The target was cyclophilin from Oceanospirillum sediminis.

Target sequence: MYHIQIALGDQIILAQLENNATSRDFIALLPLDIELSDYALTEKVTDLPVKLSTAGAPNGFDPGPGDITYYAPWGNLAIFYRDFSYSRGLINLGKITQGAEHLSFSGNKHARIEQIK

Starting binder sequence: GPEERARFEIVLAYFAVAIDNLGEPMDELAGLDDPEVERLHGAFRRLAERLKEIRADRERYTLAEAKAAYRLLKEFKFDLRSYMVRKGLADR

Predicted structure:
């Protein structure tokens, strides 16, 4: 398990990521300063500056609130705050453990993502 | 300054990765007899050429210009994604 923090100014989100090829590639990019924006009123998304490995990933994933994922067709990080249906190309990275309510913002918001112990 | 140039390179990295990722979706549209697909391919080619122009002469371009070009790419991704969902070519 990897542990990460997503800081939205003073608001802190904590999450645990699984030890899979995609998650390892993502952890290797940290720390990141990114801008989160809304997609489909179900998730917050950001592009990433490298393409992550999809080795060993299932064909798709059925996301729910708190899931942290990588959407391979577009190469972006997607953090869900509502349910959505099964999506081909969606890869589970892990789950928010604390602070998910902080994703309820409107518009775009700057975030800093860091690995923590 | 050096700090602005570092930010410039980060923007180009995001831009380049996004162009690379779009190759497969754009290939899936190839051969469809739809004027909207021709428009999407044209827009994609122009964005890819813009990235190539900027990378070929980095010192000629400002951070603001790189960000503006990347912003146009992000708008294109949204248009392409919307088209593919409407046509049943993508789940999301």

All structures and binding outcomes described here were computed, and none has experimental support.

Y14->R + V17->A + E28->F seemed to diminish predicted affinity sharply. In the reference, initially the starting binder, Y14 and V17 on helix 1 lay against target D47, L48, P49 and V50, while E28 made no steady contact. The candidate could not be docked reliably. A charged arginine and a short alanine may have covered this largely nonpolar patch poorly.

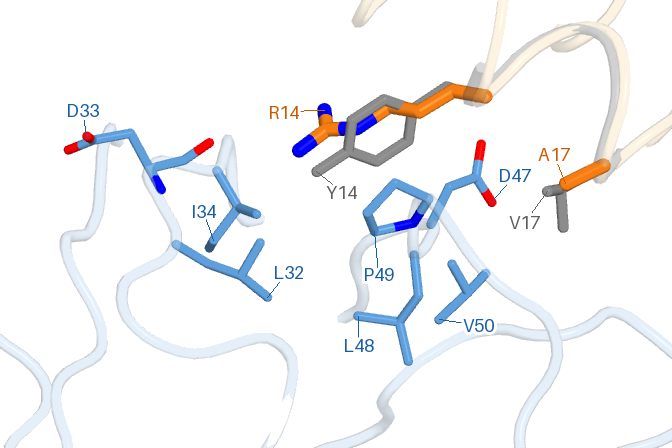
Y14->R and V17->A near target D47 to V50, overlaid on the reference pose, with old side chains gray, new ones orange and target residues blue. The close-ups each come from a single predicted structure, whose polar contacts are dashed; some don't hold up in repeat predictions, and the text doesn't count them.

The modelled interaction of the K77->Y + M84->V candidate lost much of its strength against the reference. Both helix 3 residues had touched target W74, and K77 had also hydrogen-bonded to its backbone and formed a salt bridge with target D47. No dependable pose emerged. Tyrosine cannot supply that charge, and valine may have been too short to reach the tryptophan.

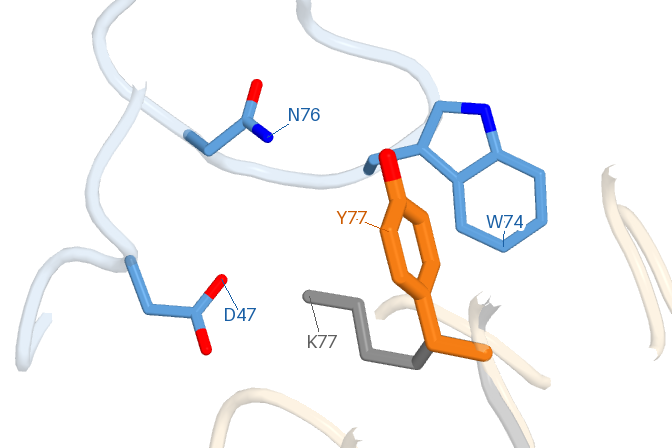
K77->Y near target D47, W74 and N76, overlaid on the reference pose.

For Y14->F + Y70->V + R92->Y, the result was much poorer predicted binding. Binder Y70, on helix 3, had hydrogen-bonded to target D47. The C-terminal R92 had paired with target E43, made a backbone hydrogen bond to Y39 and rested against Y71, F80, F84 and S87. The new pose was uncertain, but losing polar partners for both acids plausibly mattered more than losing the hydroxyl of binder Y14.

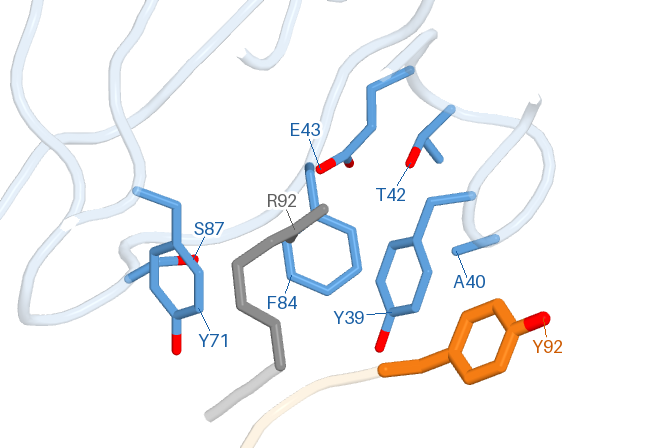
R92->Y near target Y39, E43, Y71 and F84, overlaid on the reference pose.

With Y14->F + P25->A + L80->M, binding held steady in the model, and the reference was retained. Binder F14 kept the tyrosine's contacts and added target I34. On helix 1, P25 had only grazed target P73, whereas A25 met W74; on helix 3, M80 touched that tryptophan as L80 had. Binder N21 gained a hydrogen bond to the W74 backbone, and binder E24 and K74 formed salt bridges with target K51 and E35, respectively. These additions brought no evident net benefit.

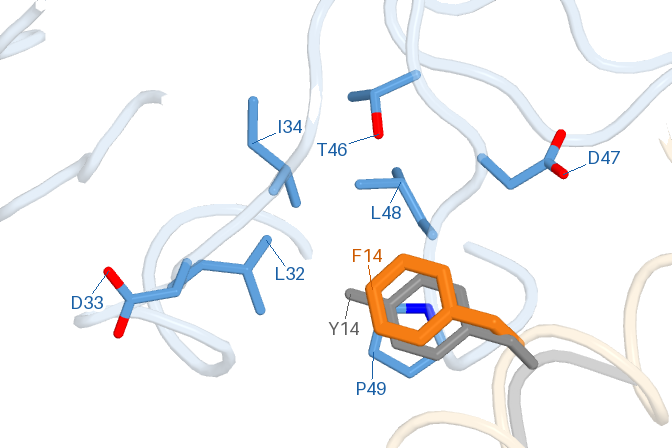
Y14->F beside target I34, D47, L48 and P49.

Relative to the reference, V17->F + L80->M reduced predicted binding. The candidate lacked a reliable pose. Since M80 had been tolerated in the preceding combination, the likelier cause was binder F17, whose ring may have been too large for the space valine occupied against target P49 and V50.

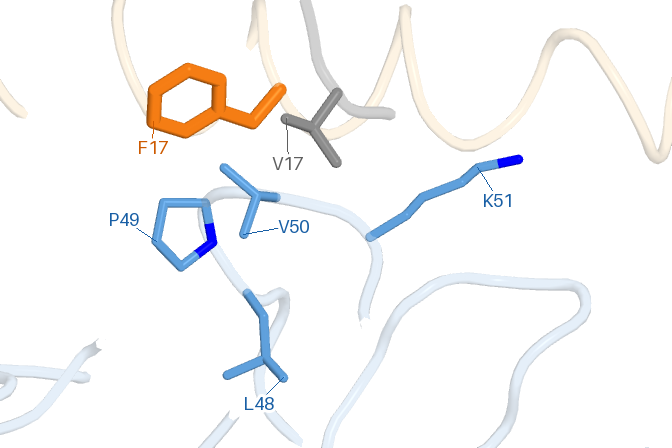
V17->F beside target L48, P49, V50 and K51.

Under L22->H + R81->L, computed affinity moved steeply downward. Binder L22, on helix 1, had contacted target W74, while R81, on helix 3, had hydrogen-bonded to target Y39 and lain against Y39, Y71 and W74. The complex could not be placed with confidence. Leucine lacks arginine's reach and hydrogen-bonding group, and histidine made a greasy contact more polar, so either could have contributed.

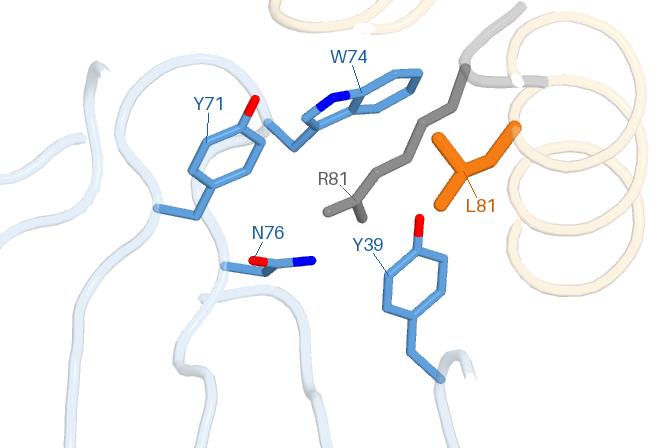
R81->L near target Y39, Y71, W74 and N76.

R81->S + D91->I appeared to diminish modelled affinity. Binder S81 still touched target Y39 and W74 but lost the hydrogen bond and the Y71 contact. In the terminal loop, D91 had contacted target S87 and bound R88 through a salt bridge and a backbone hydrogen bond; I91 merely brushed Y39, Y71 and F84. Binder K77 and M84 also lost contacts with target W74, and R92 with target F80. New polar links from binder D20, N21 and K74 apparently did not compensate.

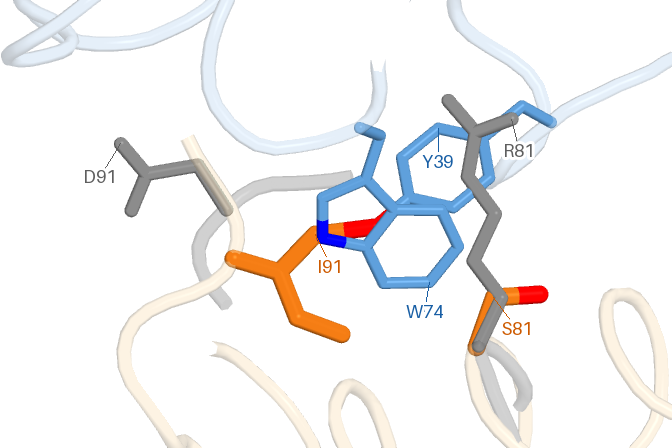
R81->S and D91->I with target Y39 and W74, the reference binder overlaid on the new pose.

The predicted interaction of the R81->Y + R92->I candidate was far weaker than that of the reference. No trustworthy pose was obtained. Both binder arginines had lain against the aromatic surface around target Y39 and Y71, and neutral substitutes probably could not reproduce their combination of length, charge and hydrogen bonding.

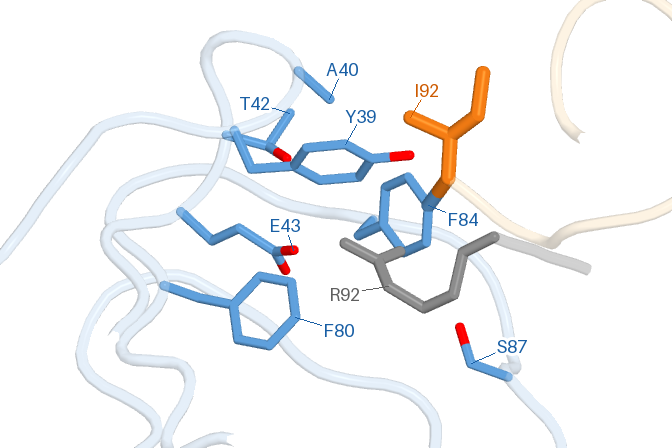
R92->I near target Y39, E43, F80 and F84.

The outcome for Y70->Q + R92->A was much poorer computed binding. The placement of the binder was unresolved. Alanine removed nearly all of the side chain that had engaged target E43 and its aromatic neighbours, and glutamine, although able to donate hydrogen bonds, may not have reached target D47 as tyrosine did.

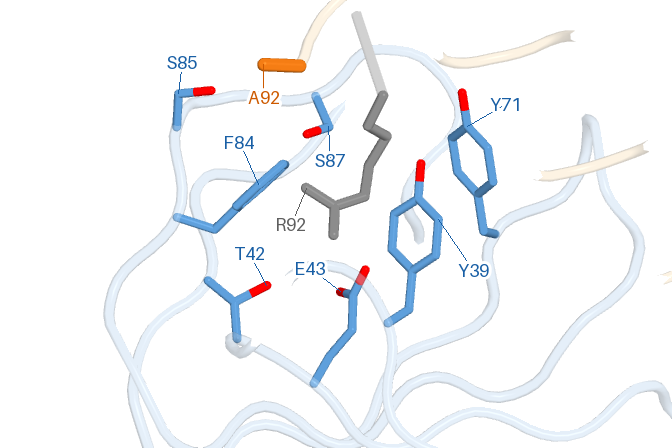
R92->A near target Y39, E43, Y71 and F84.

When R81->W + R92->M was tried, predicted binding dropped sharply. Again there was no reliable pose. Methionine retained a long, flexible chain but no charge for target E43, and tryptophan may have been too bulky to fit beside target Y39, Y71 and W74.

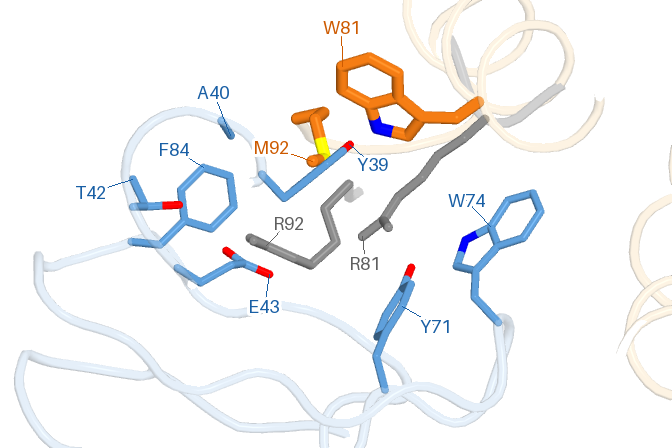
R81->W and R92->M near target Y39, E43, Y71 and W74, overlaid on the reference pose.

The effect of P25->W + R92->W was a large reduction in modelled binding. The docking was too uncertain to reveal new contacts. Binder P25 had contributed little, so the loss of the R92 salt bridge with target E43 was a plausible cause, though crowding by either new ring could not be excluded.

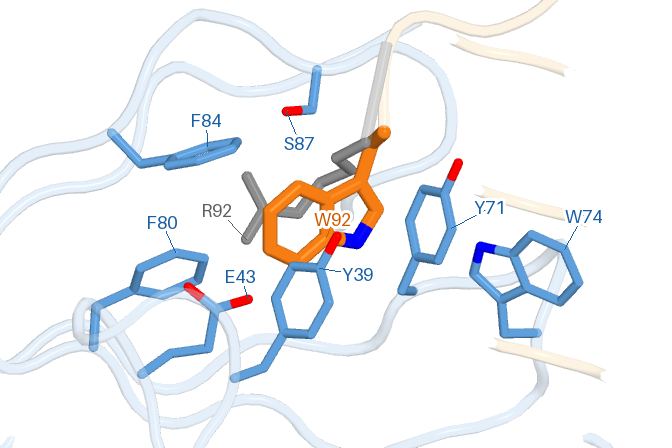
R92->W near target E43, Y71, F80 and F84.

Under K77->F + L80->I + R81->K, expected affinity fell a long way. All these helix 3 positions had touched target W74, and the candidate gave no credible pose. Phenylalanine removed the charge facing target D47, isoleucine altered the shape of a nonpolar contact, and lysine lacked arginine's flat guanidinium group. Their effects could not be separated.

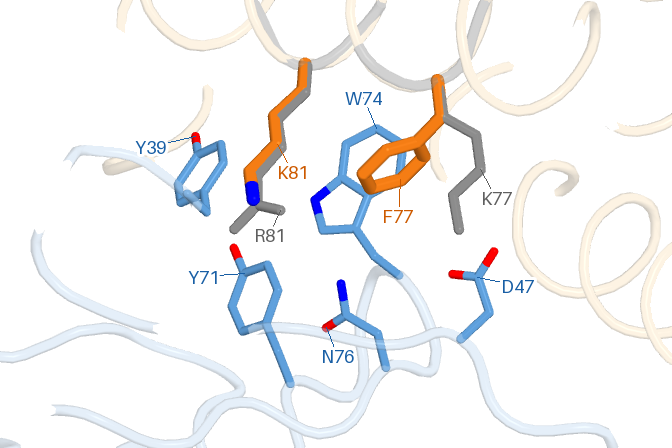
K77->F and R81->K near target Y39, D47, Y71 and W74, overlaid on the reference pose.

A13->V + R81->Y + R92->K seemed to diminish predicted affinity greatly. Binder A13, on helix 1, had only skimmed target P49. The pose was again uncertain. Keeping a positive charge at binder position 92 did not preserve the interface, but the accompanying loss of R81 left open whether lysine alone would have served.

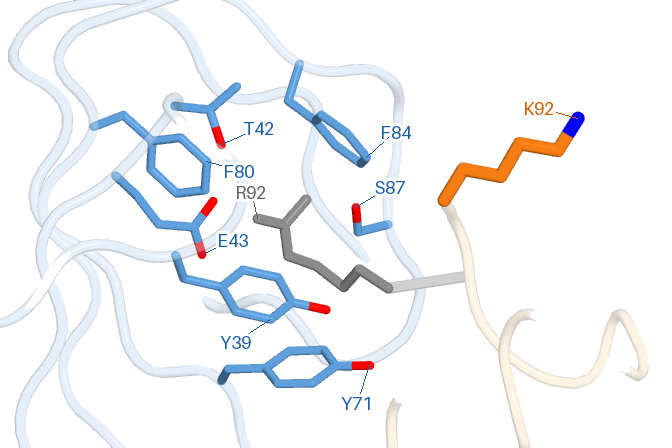
R92->K near target E43, Y71, F80 and F84, overlaid on the reference pose.

The modelled interaction of the V17->N + L22->V candidate gained strength, and it became the reference. Binder N17 kept the contacts with target P49 and V50 and added a hydrogen bond to the L48 backbone, while V22 still touched target W74. Binder D20 gained a salt bridge with target K51, and N21 a hydrogen bond to the W74 backbone. A compact amide probably suited position 17 because it could satisfy exposed backbone without the bulk of phenylalanine.

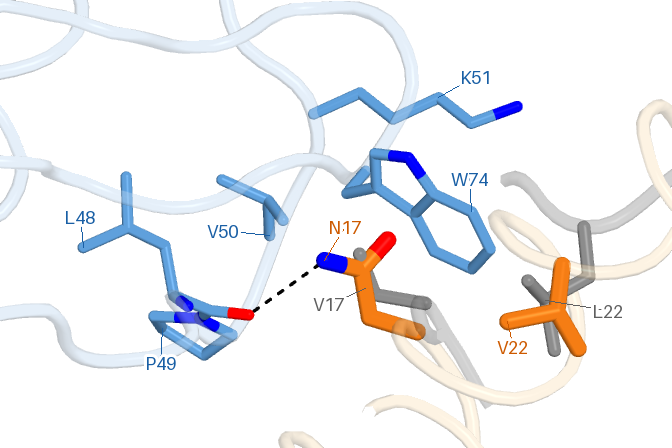
V17->N and L22->V beside target L48 to K51 and W74.

For P25->R + D91->N, the result was greatly improved predicted binding, and both replacements were carried forward. In the reference, binder P25 had rested on target W74; R25 lay against both P73 and W74 and hydrogen-bonded to the P73 backbone. Binder N91 bonded to the backbone of target Y86, whereas D91 had touched S87 and bonded to the R88 backbone. Binder E24 gained a salt bridge with target K51, and N21 lost its backbone bond to W74. Fuller coverage of the P73 loop may have helped, but neither replacement was tested alone.

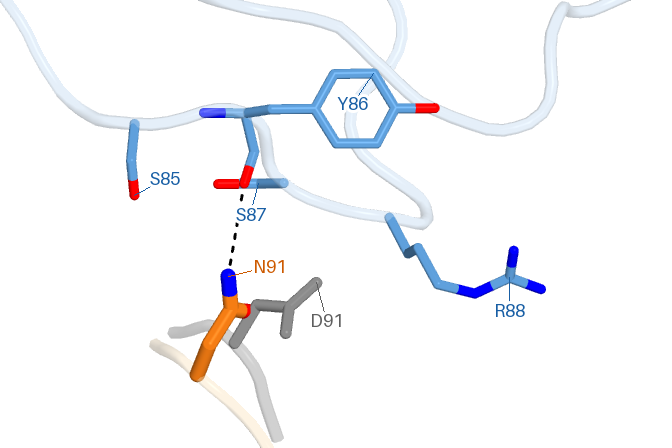
D91->N beside target S85, Y86, S87 and R88.

With Y14->F + D20->S + F76->V, binding rose in the model, and this candidate became the reference. Binder F14 touched the same target residues as Y14, namely I34 and D47 to P49. On helix 1, S20 hydrogen-bonded to target K51 in place of the D20 salt bridge, and binder position 76, on helix 3, made no steady contact before or after. Binder A13 settled against target P49, and binder K74 paired with target E35. These modest changes did not clearly explain the gain.

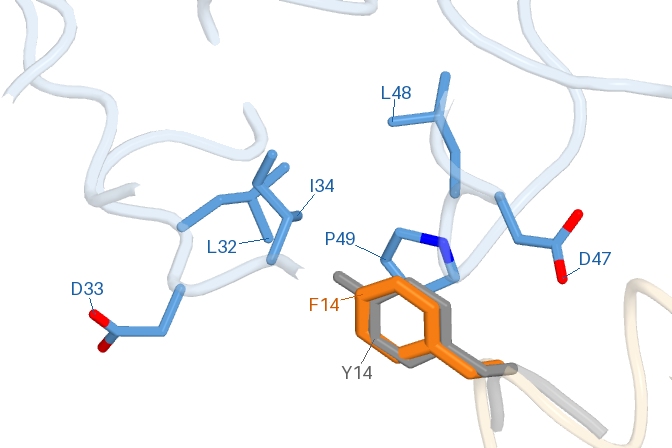
Y14->F beside target I34, D47, L48 and P49.

This last candidate was the best overall, with a confidently modelled interface and far stronger predicted binding than the start. It carried Y14->F + V17->N + D20->S + L22->V + P25->R + F76->V + D91->N.

Final binder sequence: GPEERARFEIVLAFFANAISNVGERMDELAGLDDPEVERLHGAFRRLAERLKEIRADRERYTLAEAKAAYRLLKEVKFDLRSYMVRKGLANR

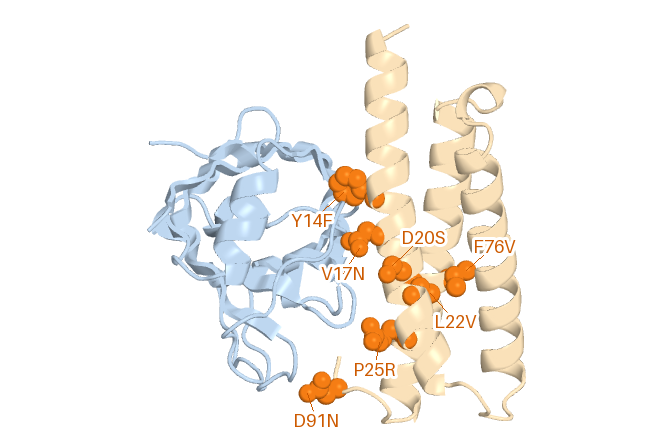
The final complex, with the target pale blue, the binder pale orange and side chains differing from the start as orange spheres.

The predictions favored a binder that surrounded target W74 with nonpolar side chains at 22, 80 and 84, supported by N21, R25, K77 and R81. They favored Y70 and K77 as partners for target D47, R81 against target Y39 and Y71, and R92 bridging to target E43 beside its aromatic neighbours. Along target D47 to K51, the preferred binder offered an aromatic ring at 14, a compact amide at 17, and polar or acidic groups at 20, 21 and 24 for the lysine. Side chains able to hydrogen-bond to target backbone, at binder 17, 25 and 91, accompanied predicted gains.

The changes to avoid were replacements of binder Y70, K77, R81 or R92, and probably a bulky ring at 17 or a hydrophobic residue at 91. Every candidate containing one had weaker predicted binding, although each also carried other replacements, so the individual contributions remained inferences.